Client: The target is the SCP-like extracellular protein from Dethiobacter alkaliphilus: MRELINGERRQAGLPPVLLDEALCELAALKAKDMRDNGYFGHRSDGLGTMPELVEASLGSCSRIGENLAMNFPDESSVHRAWMSSAMHRKNILDEGYQRFGFSWVEMGEKGRIYVQVFTGEQ

The starting nanobody, numbered sequentially along its chain, is: QVQLVESGGGLVQAGGSLRLSCVVSGSLSGVLEAGWYRQAPGKQRELVAAIDTSGNTEYVDSVKGRFTISKDNAKKTVYLQMNSLKPEDTADYFCNLTISTGTLYAVWGQGTQVTVSS

Consultant: All the structures and outcomes we discuss are computational predictions, not measurements.

Client: The binder's CDR3 residue Ala106 hydrogen-bonds through its backbone to target Met70 and Asn71, and rests against Asn71 and Phe72. Does A106S make the predicted association less stable?

Consultant: Yes, the modelled association becomes less stable, so alanine stays. Serine keeps the same contacts, and binder Leu104 even gains a backbone bond to target Leu68. The contacts don't explain the loss, though a hydroxyl may be unwelcome beside Phe72.

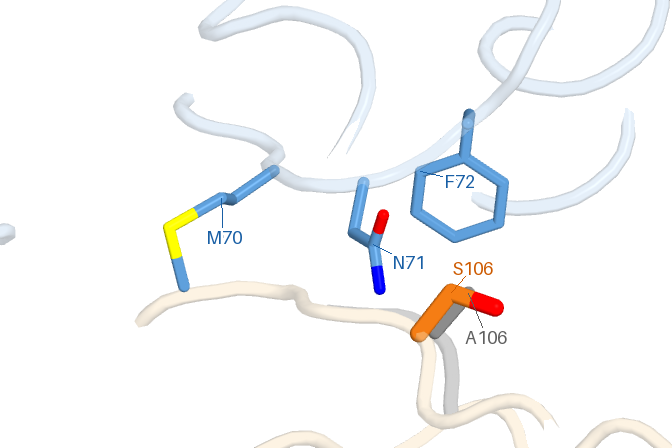
A106S near target Met70, Asn71 and Phe72, with the old side chain gray, the new one orange and target residues blue. These views use one predicted model apiece and draw its polar contacts as dashes; a bond that most other predictions lack is treated as absent in the text.

Client: In CDR3, Gly102 grazes target His42 and His88, while Leu104 bonds to Met70's backbone and nestles among Phe72, Ala81, Trp82 and His88. What happens to predicted affinity with G102V+L104D?

Consultant: Predicted affinity falls sharply, and the parent stays. No reliable binding arrangement emerges. Burying a charge in that largely hydrophobic pocket is a plausible cause, but the two changes aren't separated.

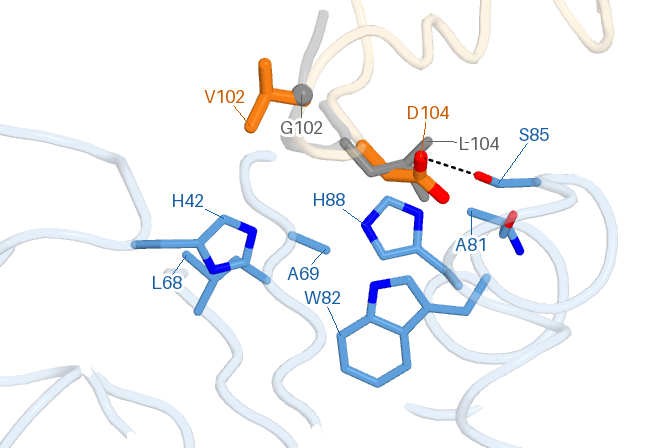
G102V+L104D with target His42, Leu68, Trp82 and His88.

Client: Binder Thr103 touches target Phe40 and Leu68, next to Leu104 in its pocket. Is T103V+L104V expected to hurt or help binding?

Consultant: It is predicted to help, and becomes the parent. Val103 keeps threonine's contacts and adds target His42. Val104 holds the pocket and adds a backbone bond to Leu68. Binder Thr98 now meets target Ala81, and binder Gly102 bonds to His88. Valine is nonpolar and favors extended backbones, which may suit this strand pairing, though neither change can take the credit alone.

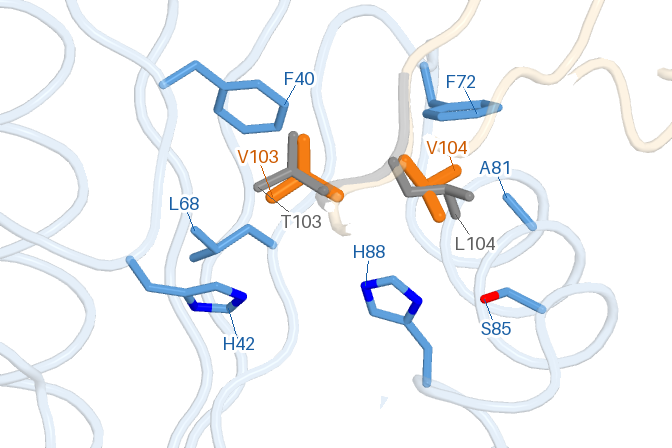
T103V+L104V with target Phe40, His42, Leu68 and Phe72.

Client: Ala50 in CDR2 hardly reaches target Arg80, and Val103 lies against target Phe40, His42 and Leu68. Does A50P+V103L reduce computed affinity?

Consultant: No, computed affinity is about the same, and the parent stays. Pro50 leans on Arg80 and Leu103 keeps valine's partners, but the new bonds to target His88 and Leu68 disappear. The gains and losses may cancel.

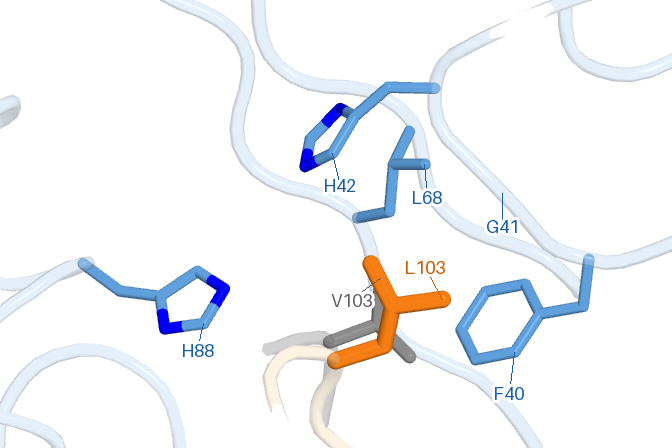
V103L with target Phe40, His42 and Leu68.

Client: Binder Val104 pairs with the backbone of target Leu68 and Met70, its side chain among Phe72, Ala81, Trp82 and His88. Is V104E likely to harm binding?

Consultant: Yes, it is predicted to be very harmful, so valine stays. The complex is too uncertain to read contacts from. Glutamate probably pays heavily for shedding water to enter this pocket.

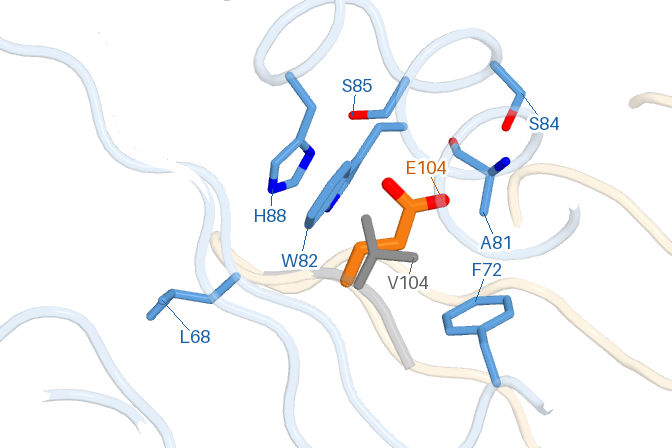
V104E with target Phe72, Ala81, Trp82 and His88.

Client: V103A+V104E replaces both that pocket valine and its neighbor, which touches target Phe40, His42 and Leu68. Is this variant predicted to bind more strongly?

Consultant: No, it is predicted to bind far more weakly and is dropped. Again the binder has no dependable placement. Trimming the neighbor apparently cannot compensate for the charge.

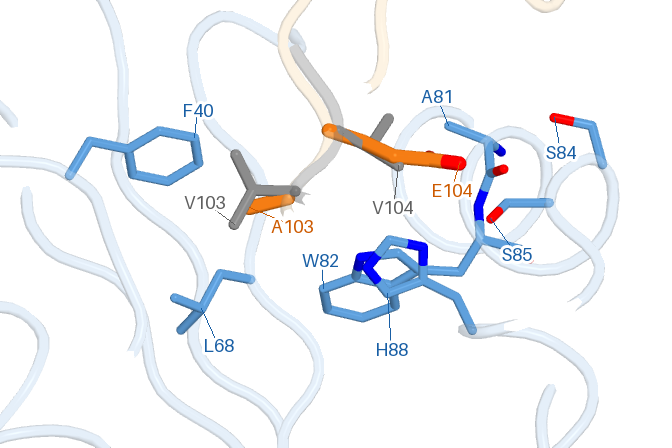
V103A+V104E with target Phe40, Leu68, Trp82 and His88.

Client: Binder Ala106 still sits against target Asn71 and Phe72. Does A106L destabilize the modelled association?

Consultant: Yes, the modelled association becomes much less stable, and alanine stays. Leucine preserves the local contacts, and binder Ser100 gains a hydrogen bond to target Ser85. However, binder Leu47 loses target Arg80, and binder Val104 loses Ala81. The extra bulk may shift the whole nanobody.

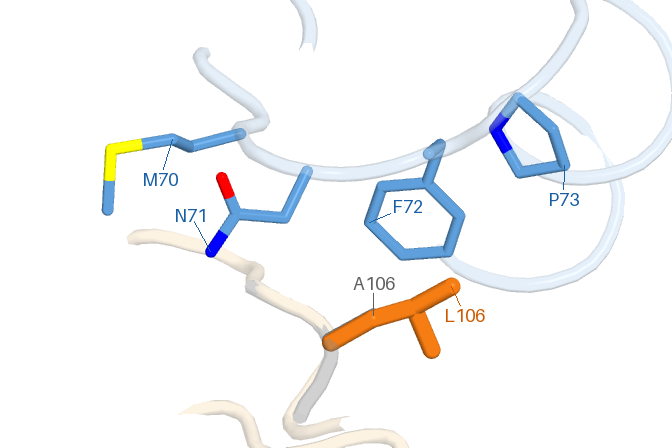
A106L with target Met70, Asn71, Phe72 and Pro73.

Client: Leu32 in CDR1 touches target Ser84 and Ser85. What happens to predicted affinity when L32I is introduced?

Consultant: Predicted affinity rises, and the change is carried forward. Ile32 touches both serines, while binder Ser100 gains a hydrogen bond to Ser85 and binder Thr98 leaves Ala81. Branching nearer the backbone may let these loops settle better against the end of the target's helix.

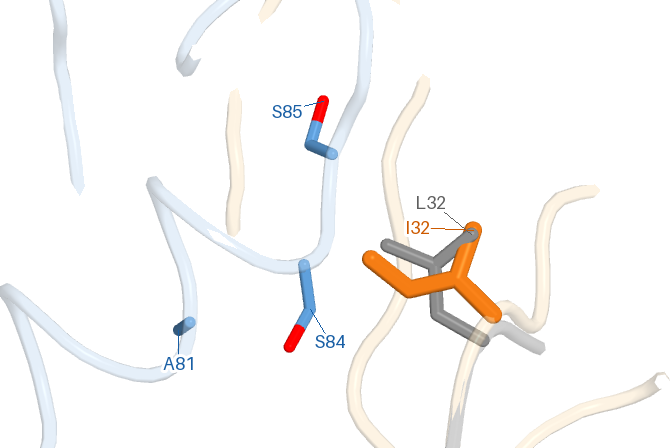
L32I with target Ala81, Ser84 and Ser85.

Client: Binder Val104 and Ala106 both bond to target Met70's backbone and touch Phe72. Would you expect V104P+A106M to hurt or help?

Consultant: It hurts predicted binding badly, leaving no trustworthy complex, so the parent stays. Proline lacks the amide hydrogen used in strand pairing, and methionine may crowd alanine's site. Either or both could be responsible.

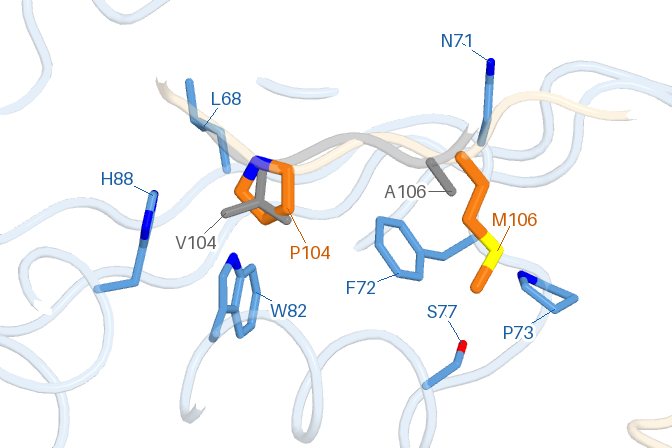
V104P+A106M with target Leu68, Asn71, Phe72 and Trp82.

Client: Glu33 in CDR1 forms a salt bridge with target Arg80. Does E33D lower the expected affinity?

Consultant: No, expected affinity is essentially unchanged, and glutamate stays. Asp33 keeps the bridge, while binder Thr98 picks up target Phe72 and Ala81. The flexible arginine can probably reach either acid.

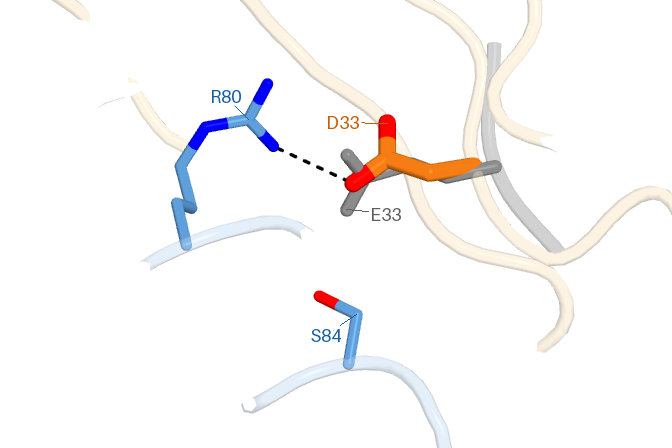
E33D with target Arg80 and Ser84.

Client: Binder Gly102 now hydrogen-bonds through its backbone to target His42 and His88. Is G102D likely to be harmful?

Consultant: No, it is predicted to benefit binding, and this variant becomes the parent. Asp102 keeps both bonds and also rests against His42. A side chain here probably adds useful contact, and an acid may suit the histidines, although no salt bridge appears.

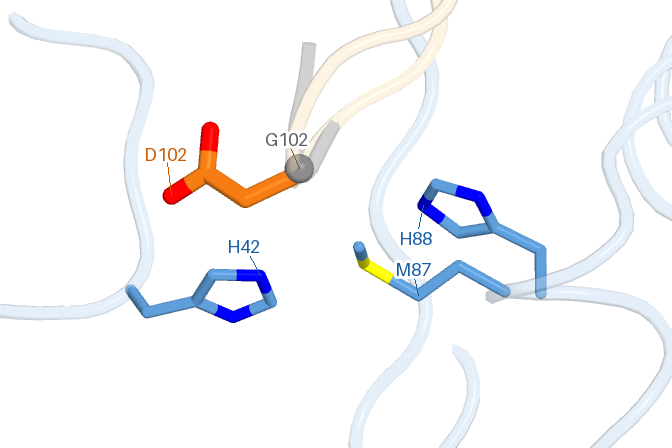
G102D with target His42, Met87 and His88.

Client: Returning to binder Ala106, beside target Asn71 and Phe72, does A106V make the predicted complex less stable?

Consultant: Yes, predicted stability drops steeply, so alanine stays. Valine keeps the local contacts and binder Tyr105 reaches target Phe40, but binder Ile32, Leu47 and Trp108 lose their contacts with target Ser85, Arg80 and Pro73, respectively. Even modest bulk here seems to pry other parts of the interface apart.

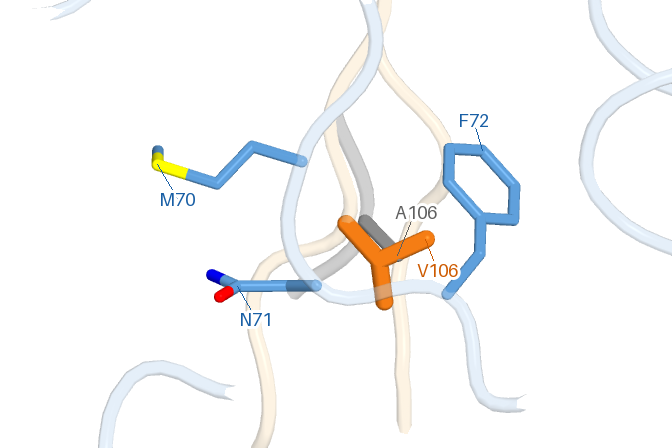
A106V with target Met70, Asn71 and Phe72.

Client: In CDR3, Thr101 skims target Met87 and His88, and Tyr105 lies over Met70. What does T101E+Y105D do to computed affinity?

Consultant: Computed affinity falls a long way, and the parent stays. Glu101 remains peripheral. Asp105 still touches Met70 and adds a hydrogen bond to Asn71, while binder Asp102 no longer rests against His42. Losing the aromatic ring, or clustering acids around Asp102, could outweigh the new bond.

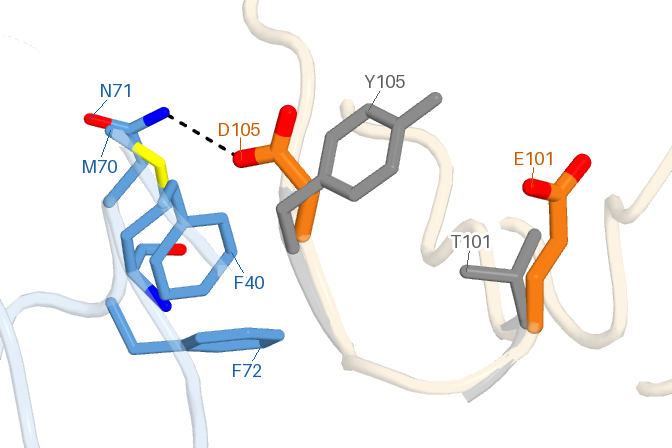
T101E+Y105D with target Phe40, Met70, Asn71 and Phe72.

Client: Binder Glu33 pairs with target Arg80, and binder Asp102 engages His42 and His88. Does E33Q+D102I hurt or help predicted binding?

Consultant: It is predicted to hurt, so neither change is kept. Gln33 loses the salt bridge and only brushes Arg80 and Ser84, whereas Ile102 retains aspartate's contacts. Binder Tyr37 gains a hydrogen bond to target Ser77, and binder Thr98 meets Phe72 and Ala81. The lost bridge may be the cause, but so may a greasy side chain beside the histidines.

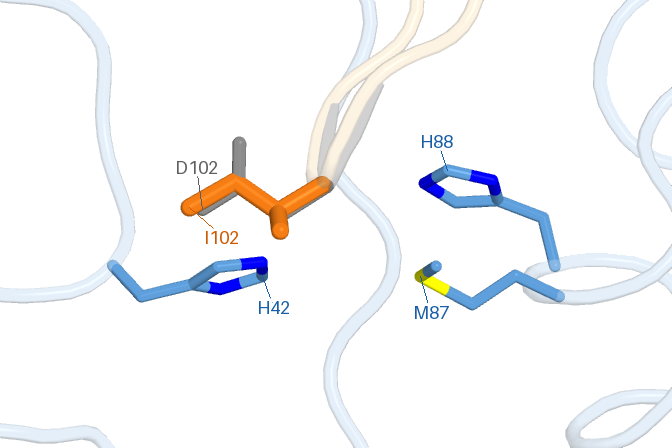
D102I with target His42, Met87 and His88.

Client: Ser100 in CDR3 hydrogen-bonds to target Ser85, and binder Ala106 adjoins Asn71 and Phe72. Is S100R+A106M predicted to bind more strongly?

Consultant: No, it is predicted to bind much more weakly and is set aside. Arg100 touches Ser85 without the bond, and Met106 keeps alanine's contacts. Binder Thr98 and Tyr105 gain target Phe72 and Phe40, but binder Ile32 and Leu47 lose Ser85 and Arg80. That resembles the other enlargements of Ala106 and suggests crowding, though arginine may contribute.

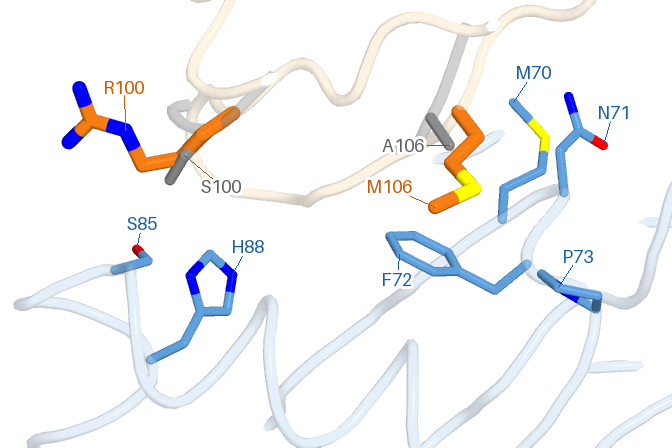
S100R+A106M with target Asn71, Phe72, Ser85 and His88.

Client: Binder Val104 currently contacts target Phe72, Trp82 and His88, with backbone bonds to Leu68 and Met70. Does V104G reduce predicted affinity?

Consultant: Yes, it greatly reduces predicted affinity, and valine stays. Glycine keeps the backbone bonds but loses the pocket contacts, while binder Thr98 gains target Ala81. Strand pairing alone seems insufficient without a nonpolar side chain in the pocket.

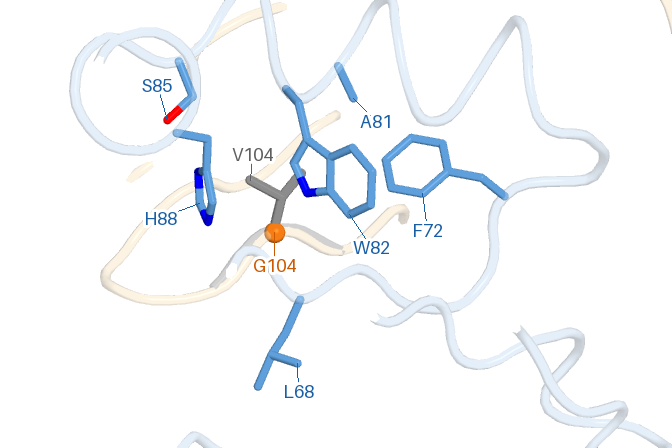
V104G with target Leu68, Phe72, Trp82 and His88.

Client: Glu58 in CDR2 lies against target Arg80 and forms a salt bridge with it. Is E58Q likely to harm binding?

Consultant: No, it is predicted to be roughly neutral, and the parent stays. Gln58 scarcely reaches Arg80, but binder Tyr37 gains a hydrogen bond to that arginine. Together with binder Glu33, this may cover the loss.

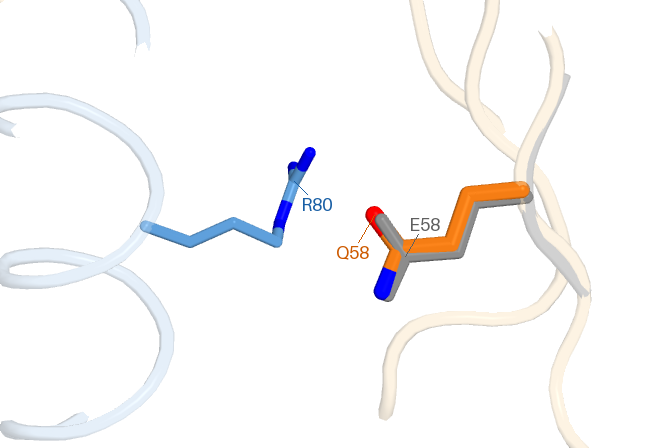
E58Q with target Arg80.

Client: Which design comes out best overall?

Consultant: The one carrying L32I+G102D+T103V+L104V, which has a confidently modelled interface and is predicted to bind far better than the start: QVQLVESGGGLVQAGGSLRLSCVVSGSLSGVIEAGWYRQAPGKQRELVAAIDTSGNTEYVDSVKGRFTISKDNAKKTVYLQMNSLKPEDTADYFCNLTISTDVVYAVWGQGTQVTVSS

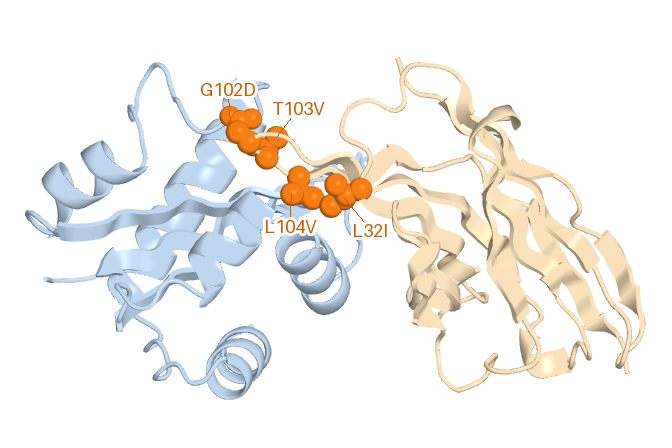
The whole final complex, with the target pale blue, the binder pale orange and side chains that differ from the start as orange spheres.

Client: What does this target want from a binder?

Consultant: The predictions favor a CDR3 whose backbone pairs with target Leu68 and Met70. Binder position 104 needs a hydrophobic side chain, such as valine, against target Phe72, Trp82 and His88, while 106 does best as a small, nonpolar alanine. Around them, the favored binder has Val103 by target Phe40 and Leu68, Asp102 by the histidines, Tyr105 over Met70 and Ile32 by Ser84 and Ser85. Target Arg80 accepts either acid at binder position 33, and with Glu33 present the charge at 58 looks dispensable.

The predictions argue against acids or glycine at 104, and against serine or added bulk at 106. Proline at 104, acids at 101 and 105, and removing the charge at 33 also look risky, though that evidence comes only from paired changes.